# Reading a Charged Groove: A Small Binder on a GntR-Family Regulator

The chemical problem here was a site with two characters at once. One part was small and mild: threonines, alanines and a proline, with little for a binder to grip. Around it sat arginines and lysines, whose positive charge called for negative partners. A good binder had to fill the shallow part and answer the charge.

The target was YhcF, a DNA-binding transcriptional regulator of the GntR family from Arcanobacterium phocae. The binder was an 81-residue minibinder made of short helices. None of this was tested at the bench: the structures were computed, and each effect was called from a prediction model's own scoring of the interface.

Target sequence: MGDGAIPHVTKKLGNYLRVDIHLVTWLISHVTNQGGEGMNDGQHNLIFNSTTPIYLQIAQHIREQILDGQLTAGSQIMSTTQYATTYRINPATANKAFNLLQSEGLIFKQRGIGMFVTDDATAILKRRGQESYLRATLGPAIAAGRSLGFTNQEITTFVDALLEEEQ

Starting binder sequence: MTPAERIEEAGYEDKYVALGMLFEYMQDNLSDEEFEIVLEFYDEAEEEGFDALYDSFLNEIGAAEGSKYADAFDEFLASRQ

A model of the two together, with the target as the first chain:
Amino acid sequence: MGDGAIPHVTKKLGNYLRVDIHLVTWLISHVTNQGGEGMNDGQHNLIFNSTTPIYLQIAQHIREQILDGQLTAGSQIMSTTQYATTYRINPATANKAFNLLQSEGLIFKQRGIGMFVTDDATAILKRRGQESYLRATLGPAIAAGRSLGFTNQEITTFVDALLEEEQ
Amino acid sequence: MTPAERIEEAGYEDKYVALGMLFEYMQDNLSDEEFEIVLEFYDEAEEEGFDALYDSFLNEIGAAEGSKYADAFDEFLASRQ
């Protein structure tokens, strides 16, 4: 069922396979943190929470490293052994994360050597984030504005004003 | 000797290192279909805990003498030399 607030955008988003809410959440956090604090760049360590399967957390951490430039095309990522020893986890859990990332086109395996970031990884992740941003962030914000009674023209004017503040 | 005793004799001091390197060796040297069976053992033992993985998986290798998995384990230990 489409939301009546942005019907043709909702229809277009319905043609995409899925939305990765964790990727959008990370991007929003990354953007807002650039605005004013001394950024804590030294806190890239992965710390597991108990509510999300560990292999999904590993996969998300690698996606974040790709998006923020720590892992570029052709970079070798940590092996299953390195994940097992560093985080005291089953190597099969790291392997599950790697299989997921491979199915997404983000990494590839060179047998006997290791796992490497694909040439397309950053572009894939940016496209997925853009699709998720429209559905998970901008779409609901526009719908909320319409519920408060703002016209389309007023919402457009608000967006223009916000974009000018960024300069 | 048990497979666990053979791992210790080969010089592995850390279970995570031993199981991680064995996992990678089998992934690289078994077919995809053969390796899926290894994954089933690792996944099943994860529910029982990591120490159970060490004991259970290595016991299965010892019971499967002559299998491709026991051969791969022997080859893994020989590659350490």

In the starting model, the binder's helix 2 lay along the target's Thr80, Thr81 and Thr85, with Phe23 against Pro91 and Ala92. Binder acids faced the target's Arg88, Lys96, Lys109 and Arg111. Each mutant was compared with the working design, the best so far, and a replacement was carried forward only if it ranked higher.

## Along helix 2, facing the threonines

The first mutant had glutamate in place of Val17, on helix 2. It was predicted to bind much more tightly, and became the working design. Both side chains packed on the target's Thr85, so that contact doesn't explain the gain; the binder's Asp43 even lost its salt bridge with the target's Lys96. One inference is that added negative charge suited a site rich in arginine and lysine.

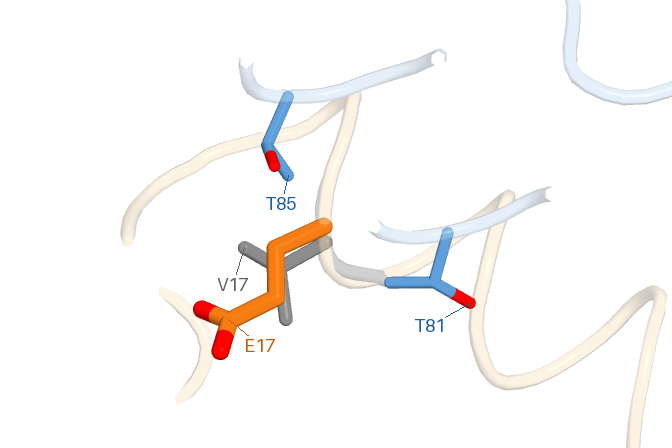
Glutamate (orange) in place of the binder's Val17 (gray), with the target's Thr81 and Thr85 in blue. Only one of the repeated predictions is pictured each time, with dashes for its possible hydrogen bonds; the text follows the consensus of the predictions, so the two can differ.

Next came aspartate in place of Met21, one helical turn further on. This mutant scored below the working design, which stayed as it was. Met21 had packed on the target's Thr81, while its backbone hydrogen-bonded to the same residue. Aspartate kept the backbone bond and added one from its side chain, but the packing was gone. Losing that nonpolar contact may have cost more than the new polar one returned.

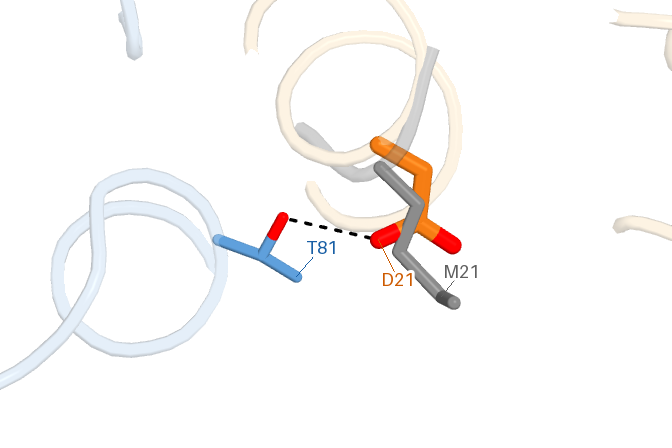
Aspartate in place of the binder's Met21, beside the target's Thr81.

The following mutant carried threonine in place of Glu24, also on helix 2. It was expected to be a weaker binder, and was set aside. Glu24 had hydrogen-bonded to the target's Ser79, Thr80 and Thr81, reaching the backbone of both threonines as well. Threonine held only the side chains of Thr80 and Thr81. Its shorter side chain probably could not reach the rest.

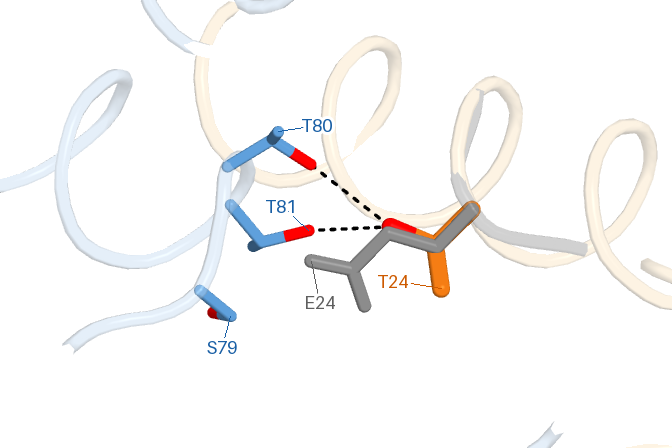
Threonine in place of the binder's Glu24, near the target's Ser79, Thr80 and Thr81.

Then arginine stood in place of Gln27, near the far end of helix 2. The replacement was predicted to weaken binding, so Gln27 stayed. Glutamine had hydrogen-bonded to the target's Asn95 and packed on its Lys109, with a backbone bond to Arg111. Arginine kept the Asn95 bond but lost the other two contacts, and its positive charge sat close to that of Lys109. Repulsion there is a likely part of the cost.

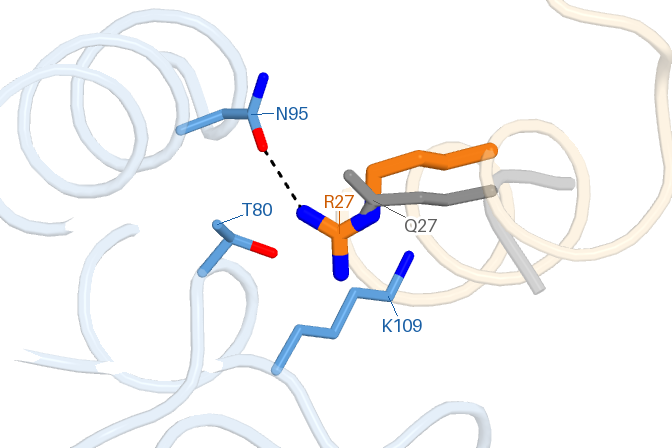
Arginine in place of the binder's Gln27, with the target's Thr80, Asn95 and Lys109.

Another mutant had tyrosine in place of Phe23, in the middle of the same helix. It scored far below the working design and was dropped. Phenylalanine had packed on the target's Thr80, Pro91, Ala92 and Asn95. Tyrosine gained a hydrogen bond to Asn95 but no longer packed on Thr80, and elsewhere the binder's Asp32 lost its salt bridge with the target's Arg111. The added hydroxyl was perhaps a poor fit for a largely nonpolar contact.

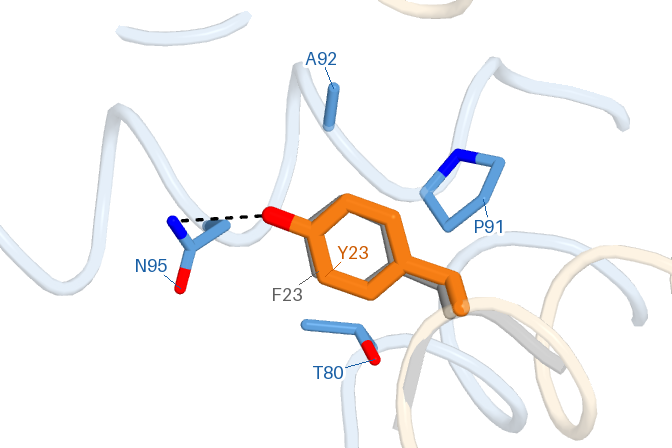
Tyrosine in place of the binder's Phe23, with the target's Thr80, Pro91, Ala92 and Asn95.

Position 24 came up again, this time with aspartate in place of Glu24. The model called it a much weaker binder, and glutamate remained. The negative charge was unchanged, yet aspartate, like threonine before it, bonded only to the side chains of the target's Thr80 and Thr81. Both shorter side chains lost Ser79 and the backbone bonds, which suggests that length mattered here as well as polarity. Phe23 and Gln27 also lost contacts with the target's Asn95.

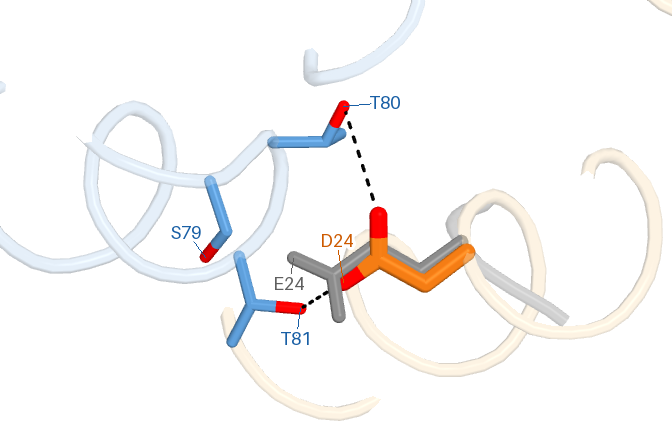
Aspartate in place of the binder's Glu24, the earlier binder laid onto the new pose, with the target's Ser79, Thr80 and Thr81.

The next replacement was histidine in place of Gln27. It was predicted to bind more weakly, and the working design did not change. Histidine still packed on the target's Lys109 and kept the backbone bond to Arg111. What it gave up was the hydrogen bond to Asn95, a plausible reason for the drop.

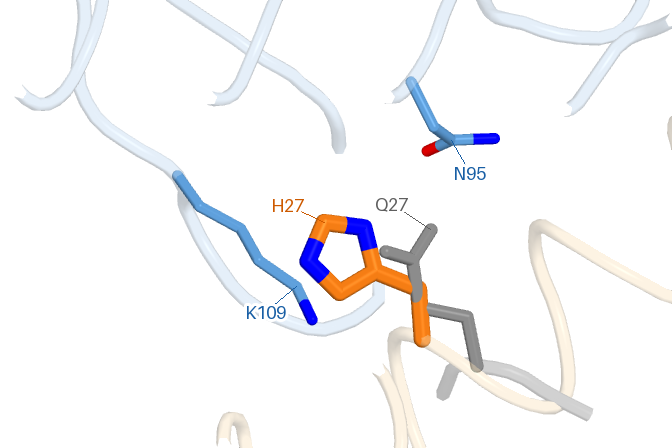
Histidine in place of the binder's Gln27, with the target's Asn95 and Lys109.

Isoleucine in place of Met21 followed. This mutant was expected to be a far weaker binder, and methionine was retained. Isoleucine is nonpolar too, and the backbone bond to the target's Thr81 survived, but the side chain no longer packed there and the whole pose shifted. Its branched shape may have suited the spot less well than methionine's flexible chain.

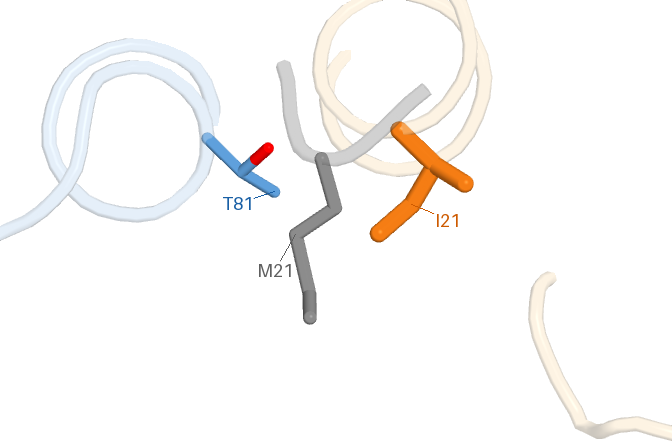
Isoleucine in place of the binder's Met21, the earlier binder laid onto the new pose, with the target's Thr81.

Glutamate in place of Gln27 made another mutant at that position. It scored below the working design and went no further. On paper it looked good: it kept every contact glutamine had made and added a salt bridge with the target's Lys109. Nearby, though, Phe23 lost its packing on Pro91 and Asn95. The contacts don't settle why the score fell; a local gain simply did not carry the interface.

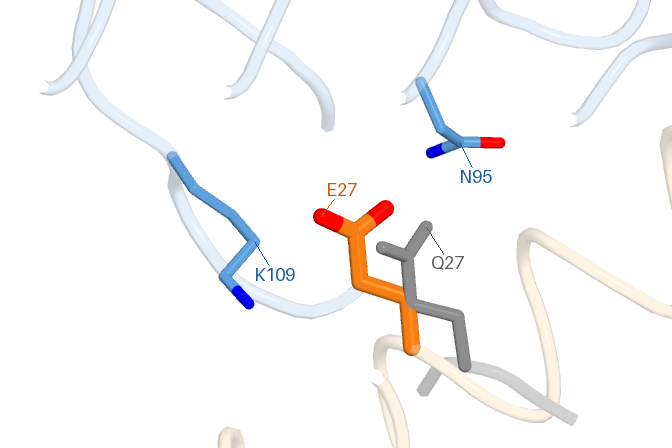
Glutamate in place of the binder's Gln27, with the target's Asn95 and Lys109.

## Helix 3, helix 4 and the leading loop

On helix 3, methionine took the place of Ala45. The model scored this mutant level with the working design, so it was not adopted. Neither side chain made a lasting contact with the target. Several helix 2 contacts changed, including the loss of Phe23's packing on the target's Asn95, yet the ranking hardly moved. Small reshuffles like these deserve caution as explanations.

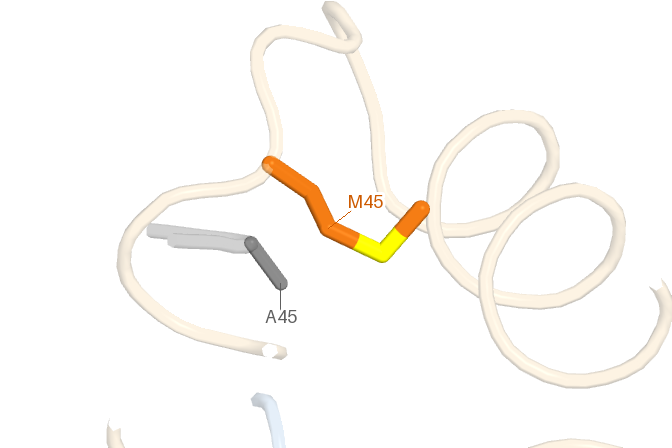
Methionine in place of the binder's Ala45, the earlier binder laid onto the new pose, with no target residue close enough to be drawn.

On helix 4, histidine stood in place of Phe50. It was predicted to weaken binding greatly, and phenylalanine stayed. Phe50 had packed on the target's Asn90; histidine lost that and made only a glancing contact with Arg88. Swapping a nonpolar ring for a smaller, more polar one probably gave up useful packing.

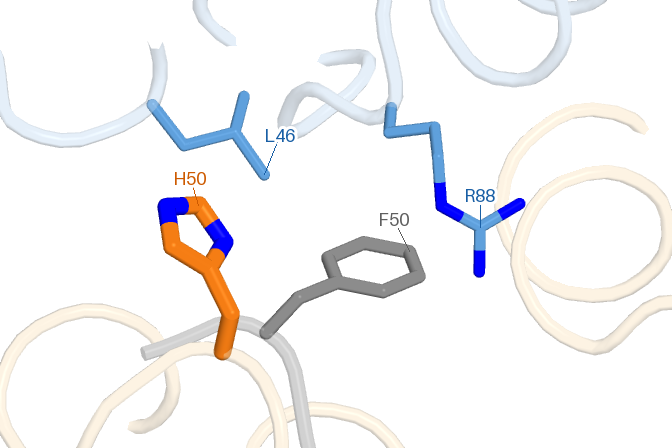
Histidine in place of the binder's Phe50, the earlier binder laid onto the new pose, with the target's Leu46 and Arg88.

In the loop before helix 2, arginine replaced Asp14. This mutant scored far below the working design and was rejected. Asp14 had formed a salt bridge with the target's Arg88; reversing its charge would be expected to turn attraction into repulsion. In the shifted pose, arginine settled instead near the target's Val31, Gln34, Gly35 and Gly36, and the binder's Glu9 took over the salt bridge with Arg88. That substitute did not rescue the score.

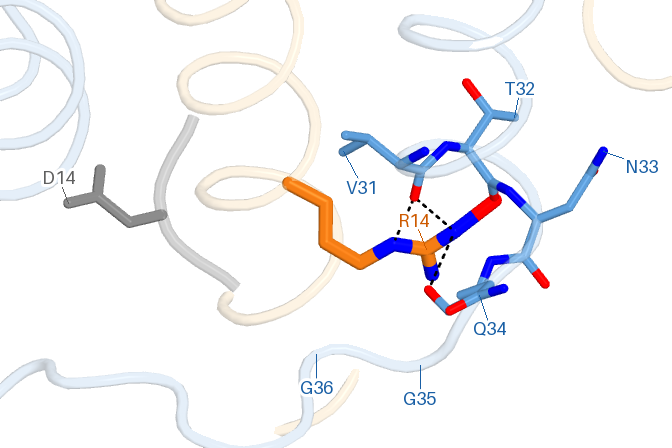
Arginine in place of the binder's Asp14, the earlier binder laid onto the new pose, with the target's Val31 to Gly36.

## Helix 2 again, toward the basic end

Tyrosine in place of Gln27 was the next mutant. It was expected to be a weaker binder, and glutamine held its place. Tyrosine packed on the target's Lys109 and kept the backbone bond to Arg111, but, like histidine, it lost the hydrogen bond to Asn95. An aromatic ring was apparently no substitute for glutamine's polar reach.

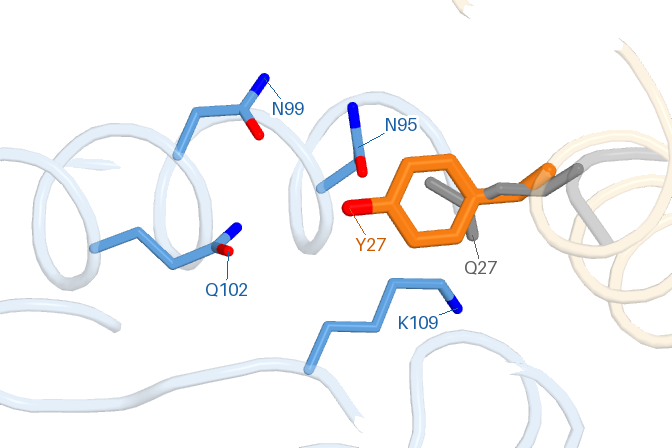
Tyrosine in place of the binder's Gln27, with the target's Asn95, Asn99, Gln102 and Lys109.

Phenylalanine then replaced Gly20, where helix 2 ran close to the target. Binding was predicted to be much weaker, and glycine was kept. Gly20 had offered the target's Thr81 a backbone hydrogen bond. With phenylalanine, the model could not settle on a reliable arrangement, so there are no new contacts to interpret. A large ring where there had been no side chain may simply have lacked room.

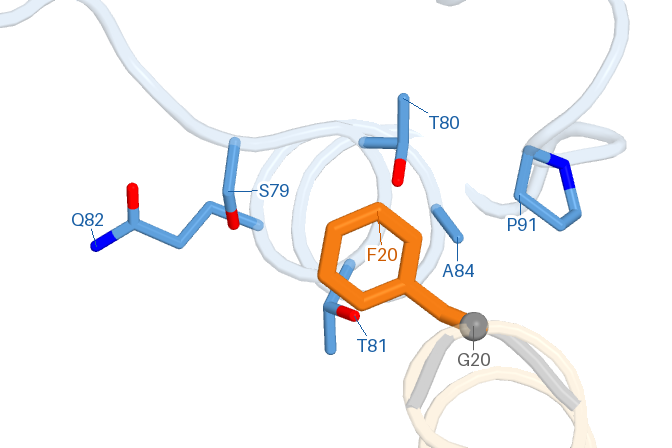
Phenylalanine in place of the binder's Gly20, laid onto the earlier design's pose, with the target's Ser79 to Gln82, Ala84 and Pro91.

Further along, phenylalanine replaced Asp28. The mutant scored far below the working design and was discarded. Asp28 had formed a salt bridge with the target's Lys109, bonded to the backbone of Gly112 and met Arg111 as well. Phenylalanine kept only packing on Gly112. Losing a negative charge between basic residues is a likely reason.

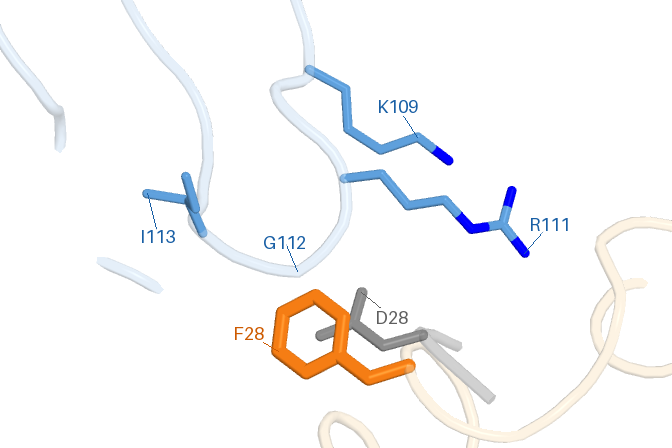
Phenylalanine in place of the binder's Asp28, with the target's Lys109, Arg111, Gly112 and Ile113.

## Helix 3 over the proline and alanine

Leucine replaced Tyr42, on helix 3. It was predicted to strengthen binding, a plain gain, and became the working design. The backbone bond to the target's Asn90 remained, while the side-chain packing moved from Pro91 to Ala92. A smaller, wholly nonpolar side chain may have suited this shallow surface better. The gain came even though Met21 and Glu24 lost their packing on Thr81, and Asp32 its salt bridge with Arg111.

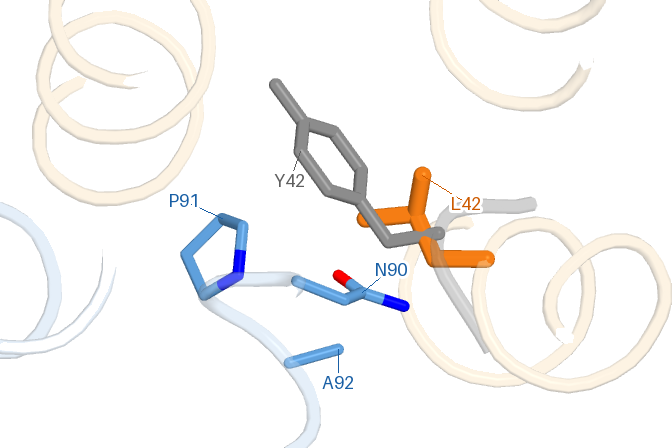
Leucine in place of the binder's Tyr42, with the target's Asn90, Pro91 and Ala92.

## The design that came through

The best design overall was therefore the starting binder with glutamate at position 17 and leucine at position 42. It was predicted to bind much more tightly than the start.

Final binder sequence: MTPAERIEEAGYEDKYEALGMLFEYMQDNLSDEEFEIVLEFLDEAEEEGFDALYDSFLNEIGAAEGSKYADAFDEFLASRQ

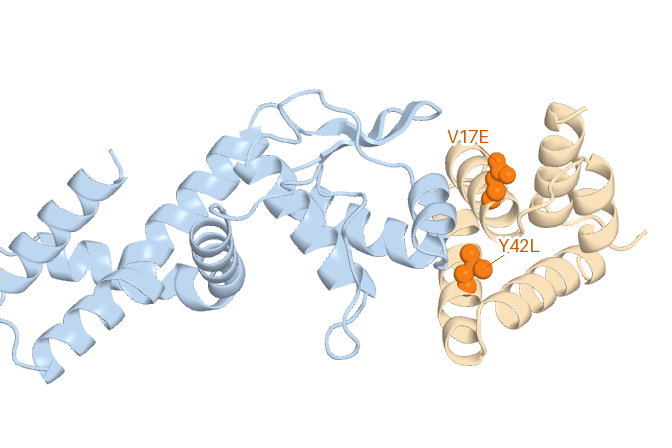
The whole final complex, target in pale blue and binder in pale orange, with the side chains that differ from the start as orange spheres.

## What this target wants from a binder

The predictions favored a helix 2 that combined close packing with well-placed polar groups. Position 24 wanted glutamate: both shorter side chains lost reach to the target's Ser79 and to the threonine backbone. Position 23 wanted phenylalanine against Pro91 and Ala92, without an added hydroxyl. Position 20 favored glycine, and a bulky ring there was best avoided.

Position 21 favored methionine over both aspartate and isoleucine. Its packing on Thr81 cannot be the whole story, since the final design did without that contact. Position 27 favored glutamine over arginine, histidine, glutamate and tyrosine; no single contact accounted for all of them.

Against the basic residues, the predictions favored aspartate at 14, facing Arg88, and at 28, facing Lys109 and Arg111. Glutamate at 17 helped greatly, though no direct salt bridge explained it. Extra negative charge was not a general cure, as glutamate at 27 showed.

Around Asn90 and Ala92, the predictions favored nonpolar side chains: leucine at 42 and phenylalanine rather than histidine at 50. Position 45, away from the target, mattered little in its one test.

The broader lesson is to protect the contacts that fit, match charge where a basic residue is within reach, and distrust any single new bond as proof of a better binder. Whether any of these designs really binds remains unknown.